Client: My target is a SiaC family regulatory phosphoprotein domain-containing protein from Bacteroidota: MKHINIAATEKSPRVTFDPKKYLFEMEGNSRPENVRDFFYPLIDNLKEYFDSIIYKANHKEDESIFNFNFKLEYFNSASAKFISDILVIVKNCHDNGIKIKINWYFEDGDEDMKEVGEDFSEMIAFPFNFIMVKR

The starting design is an 88-residue minibinder: MSPEERAERARRQIQINFQDVLDVISERWDAALEAADGGDDSDETREAVEKYGFLFDRFFRLFRDARFRALLARDDLTAEDLIAEIAR

In silico complex, binder last:
Amino acid sequence: MKHINIAATEKSPRVTFDPKKYLFEMEGNSRPENVRDFFYPLIDNLKEYFDSIIYKANHKEDESIFNFNFKLEYFNSASAKFISDILVIVKNCHDNGIKIKINWYFEDGDEDMKEVGEDFSEMIAFPFNFIMVKR
Amino acid sequence: MSPEERAERARRQIQINFQDVLDVISERWDAALEAADGGDDSDETREAVEKYGFLFDRFFRLFRDARFRALLARDDLTAEDLIAEIAR
Repeated sequence: MKHINIAATEKSPRVTFDPKKYLFEMEGNSRPENVRDFFYPLIDNLKEYFDSIIYKANHKEDESIFNFNFKLEYFNSASAKFISDILVIVKNCHDNGIKIKINWYFEDGDEDMKEVGEDFSEMIAFPFNFIMVKR
Repeated sequence: MSPEERAERARRQIQINFQDVLDVISERWDAALEAADGGDDSDETREAVEKYGFLFDRFFRLFRDARFRALLARDDLTAEDLIAEIAR
């Protein structure tokens, strides 16, 4: 079981991956100085966990909904690339029968962040739940 | 075919083409970044890192562009054809 808990910094988001709670959460700002060092270990752990679940063939028996929460205030183009890679992993989980929700949070009045989420949702052909957060 | 069926087919084709383009750009960008991280300081690797980062940024910006979406709705273009349009 791979539990991930990465504390936020000024340039990188807080990340929680707790499979026992069916939770993935990314919160804050993403502009890390070495984007590969930040994202590849995360992406590799996600792939490893979900590939193992899909391989076991019994993942459909009574799986709770896995929630992927994106609570991002800002991210640069390099981070966007890796966020899209994460979203493709999540879509693959759905295509293999894992029950998932993608929850895309945006602050009231942040139309740009909501539009980015809408673009990602269309790009991966999967509907997001858009959640407005008041200050 | 009903108007609704035509619209759904076009939307599905857009998603297929967008995903194909995303896959190509991402794979090439990853390969270039991995080469650079492994110590490859050639001009070719540096140029590839810059090129695919730029292409990803434009691809993301063009998603809502009506002309580009009309190209994405076509079933006779390759990912390379579409990437060439992004690069213009």

How does it sit?

Consultant: All structures and binding effects here are computed, and none is measured. On binder helix 1, Trp29, Asp30, Leu33 and Asp37 cover the target's Arg36, Tyr40, Ala78 and Lys81. On helix 2, Phe56 meets target Ala80 and Lys81, while Phe60 rests against target Val116, Phe120 and Met123. Binder Arg64 and Arg69 pair with nearby acidic target residues.

Client: What does the candidate with p.Leu33Ile and p.Phe60Gly do?

Consultant: It is predicted to bind far worse, so the start remains the working design. No reliable pose emerges. Glycine removes the ring that covered target Val116, Phe120 and Met123 and may loosen the helix, but the isoleucine could also contribute.

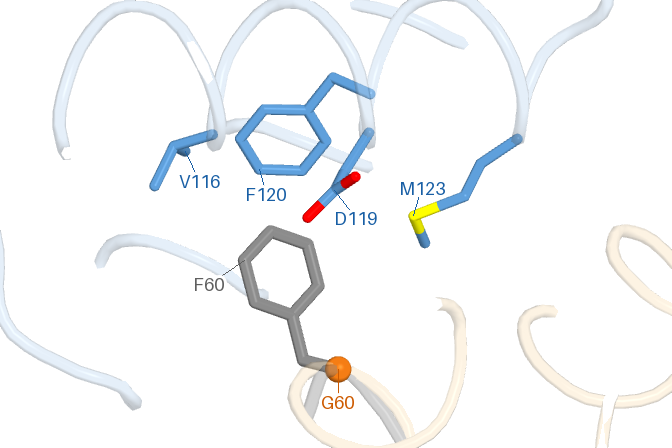
Binder p.Phe60Gly, laid onto the earlier pose, has its old side chain in gray and new residue in orange, with target Val116, Asp119, Phe120 and Met123 in blue. Here and below, any dashes link polar atoms that lie close in one sampled model; the discussion ignores those that don't recur across predictions.

Client: And p.Phe18Ile with p.Gln19Met?

Consultant: Computed binding goes up, and both edits enter the working design. On helix 1, Ile18 keeps phenylalanine's contact with target Met123, while Met19, like glutamine, only grazes target Val88 and Met123. Binder Gln15 gains a hydrogen bond to the target's Met123 backbone, which may help, though neither edit can be credited alone.

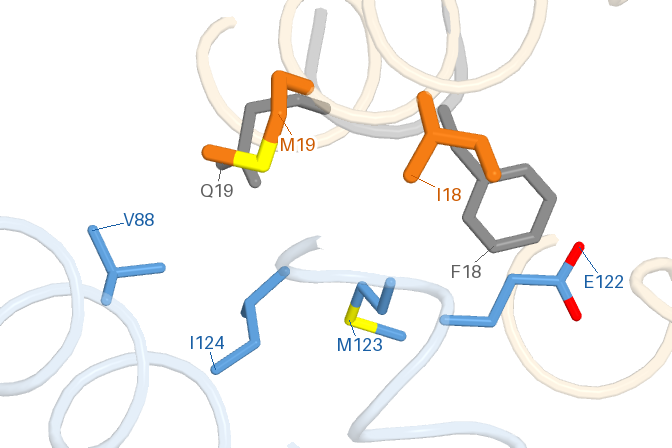
Binder p.Phe18Ile and p.Gln19Met appear with target Val88 and Met123.

Client: What about p.Leu33Ser with p.Phe60Tyr?

Consultant: The calculation disfavors this candidate. Ser33 hardly reaches target Arg36, where leucine rested. Tyr60 keeps target Phe120 and Met123 but loses Val116 and Asp119. Both edits add polarity and reduce packing, a plausible cost, and neither is kept.

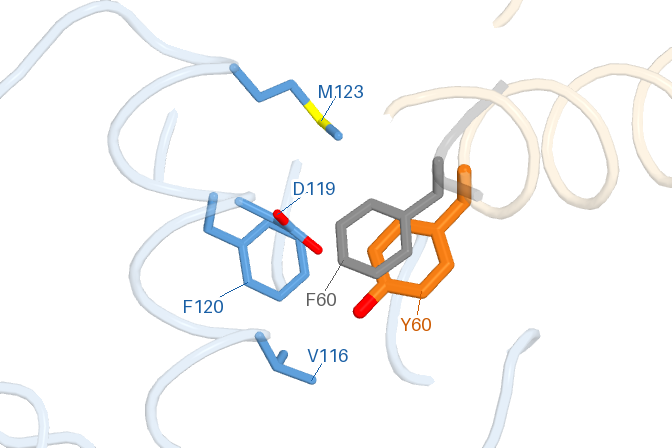
Binder p.Phe60Tyr is shown with target Val116, Asp119, Phe120 and Met123.

Client: How do p.Ile18Asn and p.Asp30Gln fare?

Consultant: Computed binding goes down sharply, and the binder cannot be placed with confidence. Asn18 replaces a hydrophobic partner for target Met123, and Gln30 removes the charge that paired with target Lys81. Either loss could matter, and the working design stands.

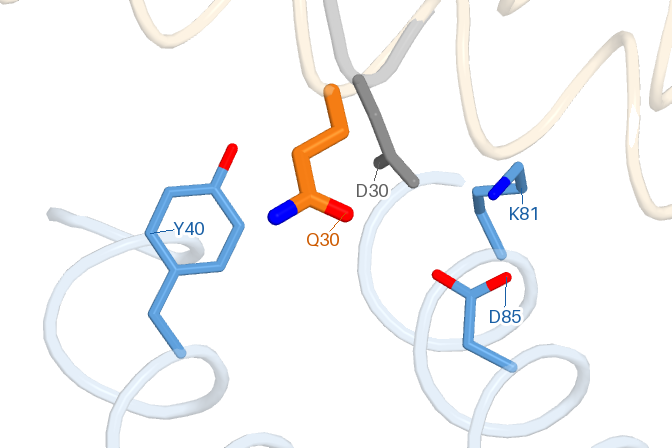
Binder p.Asp30Gln appears with target Tyr40, Lys81 and Asp85.

Client: What happens with p.Asp37Glu?

Consultant: It is predicted to bind better and is carried forward. Binder Glu37 keeps the packing and salt bridge with target Arg36, despite approaching the like charge of the target's own Asp37. Its extra methylene may let helix 1 settle more comfortably, since binder Met19 and Asp30 gain packing against target Val88 and Tyr40, respectively.

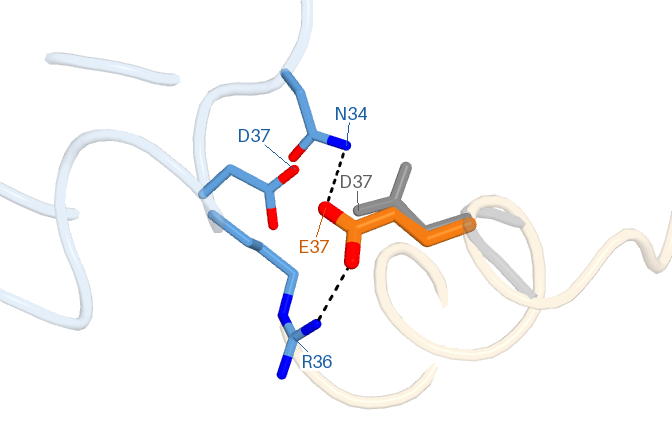
Binder p.Asp37Glu is shown with target Asn34, Arg36 and Asp37, with the old binder laid onto the new pose.

Client: And p.Trp29Phe together with p.Phe60Leu?

Consultant: This pair is strongly favored by the calculation and joins the working design. Phe29 retains tryptophan's contacts with target Ala78 and Lys81 and adds Ser77. Binder Leu33 now also reaches target Val35 and Ala78. Leu60 keeps target Asp119 and Phe120 while giving up Val116 and Met123. Smaller hydrophobic side chains may seat the helices better, but their contributions cannot be separated.

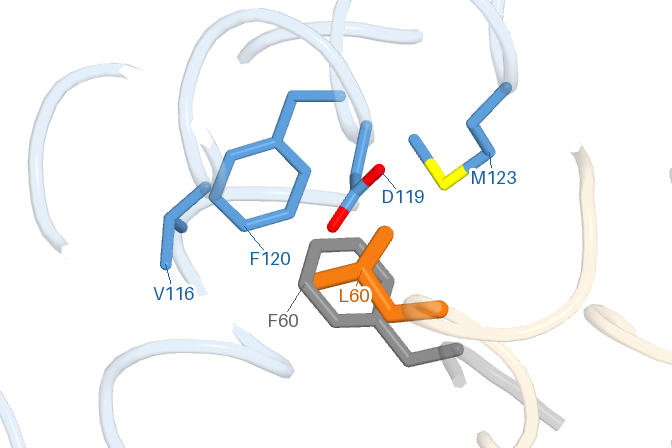
Binder p.Phe60Leu appears with target Val116, Asp119, Phe120 and Met123.

Client: What of p.Ser26Tyr with p.Asp30Trp?

Consultant: That candidate is predicted to bind much worse and is dropped. Binder Ser26 lay against target Lys81, while Asp30 formed a salt bridge with target Arg36 and a hydrogen bond with Tyr40. Large rings may crowd this polar patch, though there is no dependable pose to show it.

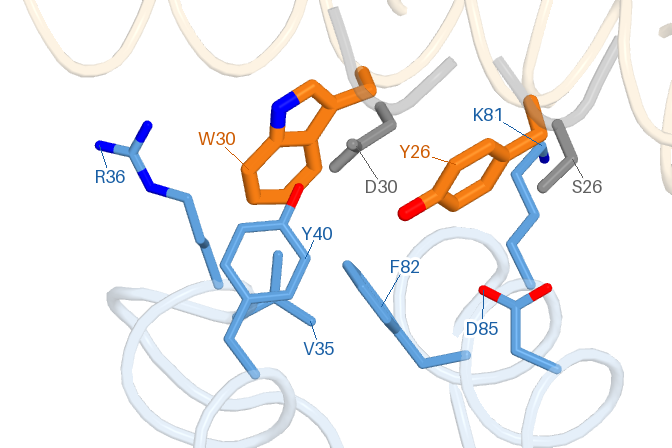
Binder p.Ser26Tyr and p.Asp30Trp are drawn with target Arg36, Tyr40, Lys81 and Asp85.

Client: How about p.Phe56Val and p.Asp57Ala?

Consultant: They are heavily disfavored by the calculation, so neither stays. On helix 2, Val56 still meets target Ala80 and Lys81 but no longer Ser84. Ala57 touches target Ser77 without aspartate's hydrogen bond. Binder Asp30 also loses its salt bridge to target Arg36, so the cost may be spread across both helices.

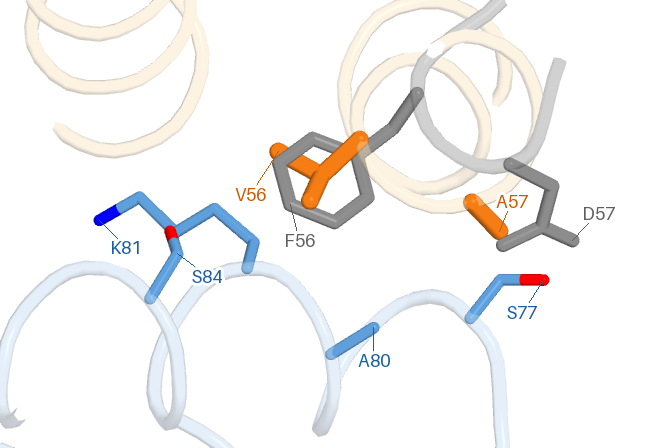
Binder p.Phe56Val and p.Asp57Ala appear with target Ser77, Ala80, Lys81 and Ser84.

Client: What does p.Leu33Phe do alone?

Consultant: Computed binding goes down, and leucine stays. Leucine fits among target Val35, Arg36 and Ala78, whereas the ring meets Arg36 and Tyr40. Binder Phe29 also loses target Ser77 and Ala78, suggesting that the added bulk disturbs its neighbor.

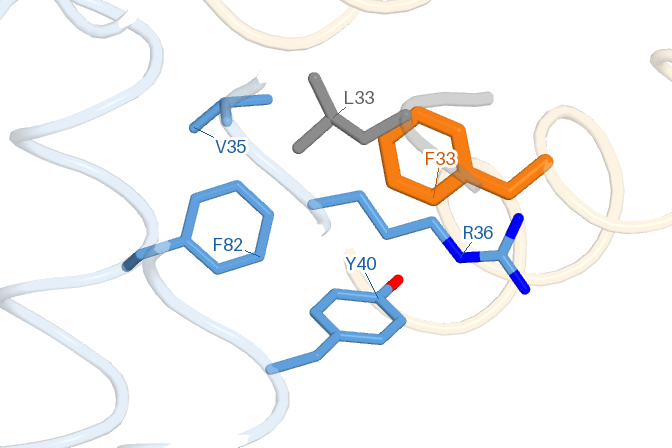
Binder p.Leu33Phe is shown with target Val35, Arg36, Tyr40 and Phe82, with the old binder laid onto the new pose.

Client: And p.Leu33Tyr?

Consultant: It is predicted to bind far worse than the working design. Tyrosine keeps target Val35 and Arg36 but loses Ala78, and binder Asp30 no longer pairs with target Arg36. A ring with a hydroxyl to accommodate seems an especially poor fit here.

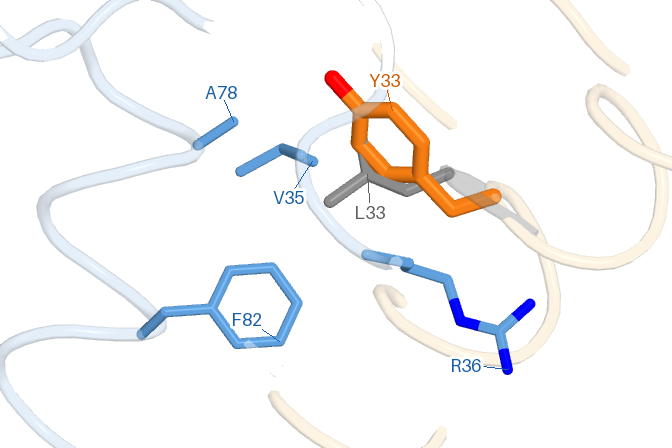
Binder p.Leu33Tyr appears with target Val35, Arg36, Ala78 and Phe82.

Client: What about p.Glu34Ala?

Consultant: Computed binding is essentially unchanged, so the working design keeps Glu34. Either side chain on helix 1 touches target Arg36, which suggests this charge adds little.

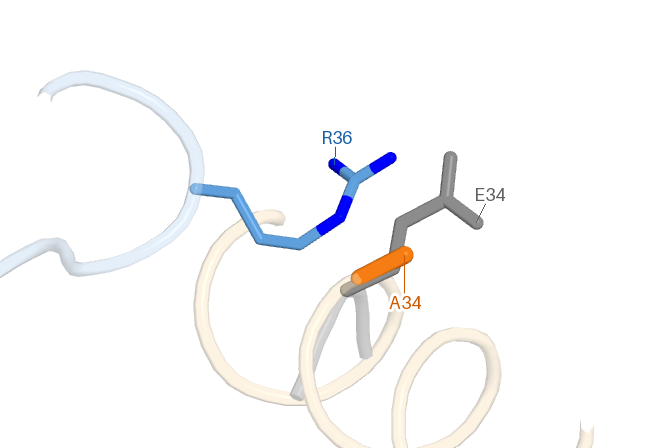
Binder p.Glu34Ala is drawn with target Arg36.

Client: How does p.Leu22Ile fare?

Consultant: It is predicted to bind about as well, and Leu22 remains. Both isomers contact target Met123 from helix 1, so the branching appears unimportant.

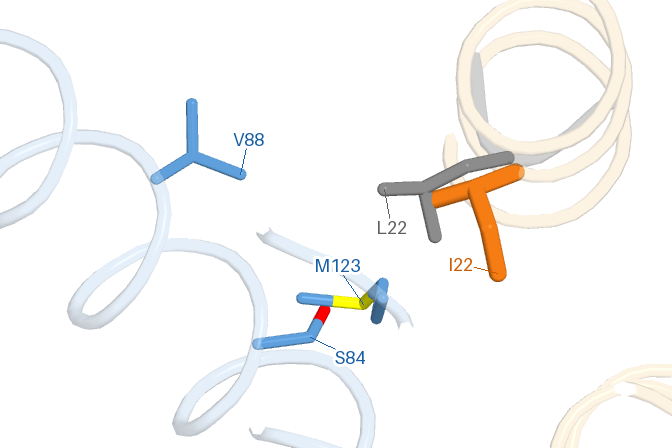
Binder p.Leu22Ile appears with target Ser84, Val88 and Met123.

Client: And p.Leu33Ala with p.Arg61Trp?

Consultant: The calculation strongly disfavors them, and both are left out. Ala33 touches target Arg36 and makes a backbone hydrogen bond to it, but loses Val35 and Ala78. Binder Arg61 only skimmed the target, and tryptophan finds no lasting contact. The lost leucine packing is a likely cause, though it is not isolated.

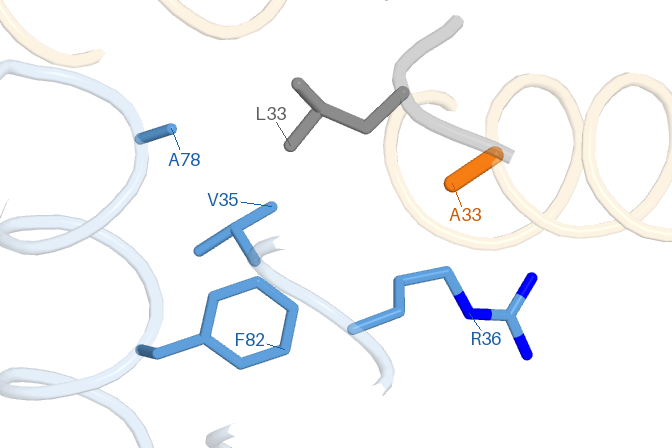
Binder p.Leu33Ala is shown with target Val35, Arg36, Ala78 and Phe82.

Client: What happens with p.Phe63Lys?

Consultant: Computed binding holds about level, and Phe63 stays. On helix 2, the ring lay against target Glu122 and Met123, while lysine forms salt bridges with target Asp119 and Glu122. Charge pairing apparently offsets the lost hydrophobic contact.

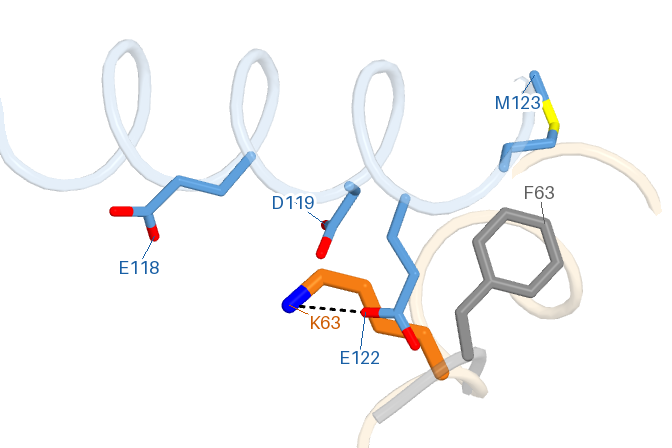
Binder p.Phe63Lys appears with target Glu118, Asp119, Glu122 and Met123.

Client: What about p.Ile18Val with p.Glu37Ile?

Consultant: This candidate is predicted to bind worse and is set aside. Val18 still meets target Met123. Ile37 keeps contact with target Asn34 and Arg36 but cannot make glutamate's hydrogen bonds to the backbone of Val35 and Arg36. That may explain the decline, although the smaller valine could contribute.

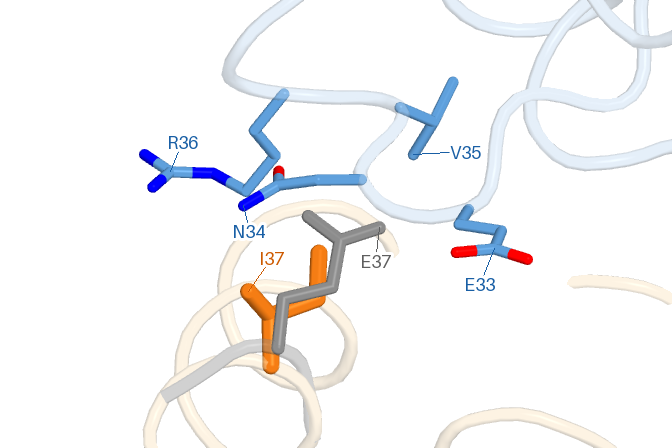
Binder p.Glu37Ile is drawn with target Glu33, Asn34, Val35 and Arg36.

Client: And p.Glu37Lys with p.Asp57Ala?

Consultant: Computed binding goes down, leaving the working design as it is. Lys37 loses glutamate's hold on target Asn34, Val35 and Arg36, perhaps repelled by the arginine. Ala57 gives up the hydrogen bond to target Ser77, so either edit could be responsible.

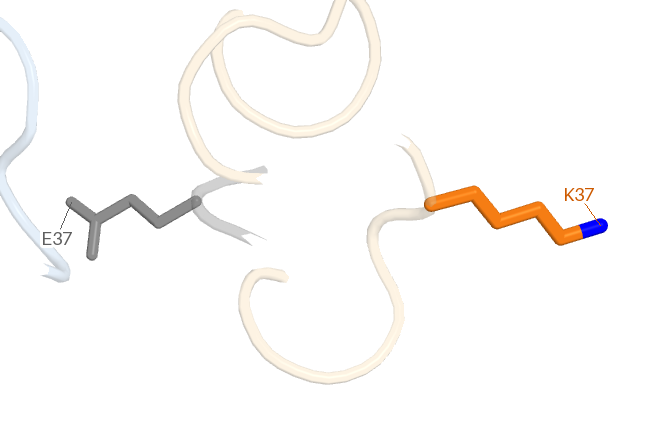
Binder p.Glu37Lys is shown with the old binder laid onto the new pose and no target residue close enough to draw.

Client: Which design comes out best overall?

Consultant: The one carrying p.Phe18Ile, p.Gln19Met, p.Trp29Phe, p.Asp37Glu and p.Phe60Leu. It has a confidently modelled interface and is predicted to bind far better than the start: MSPEERAERARRQIQINIMDVLDVISERFDAALEAAEGGDDSDETREAVEKYGFLFDRFLRLFRDARFRALLARDDLTAEDLIAEIAR

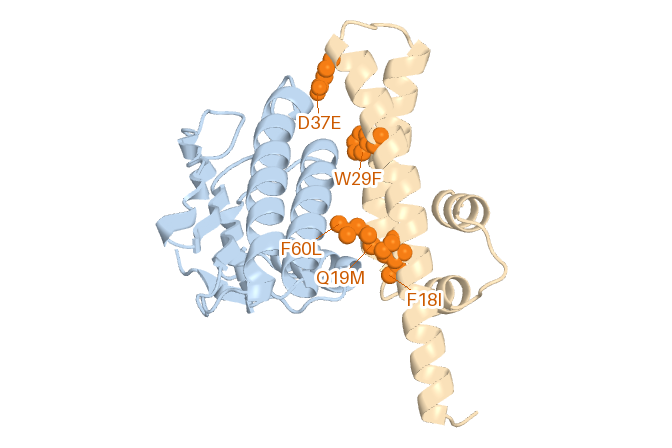
The whole final complex shows the target in pale blue and the binder in pale orange, with side chains that differ from the start as orange spheres.

Client: What does this target want from a binder?

Consultant: The predictions favor moderately sized hydrophobic side chains flanked by acidic ones. Binder Phe29 and Leu33 cover the patch around target Ala78, Phe56 spans target Ala80 to Ser84, and Leu60 meets target Phe120. Binder Ile18, Met19 and Leu22 cover target Met123 and Val88.

Among the polar contacts, they favor binder Asp30 and Glu37 around target Arg36, and Asp57 at target Ser77. Binder Arg64 and Arg69 complement the target's Glu118, Asp119 and Glu122, though neither is varied. Binder positions 22, 34 and 63 tolerate the substitutions tried.

The clearest thing to avoid is an aromatic ring at binder position 33. Paired edits also argue, less directly, against shrinking positions 33 or 56, placing large rings at 26 and 30, putting glycine or tyrosine at 60, or removing the acids at 30, 37 and 57.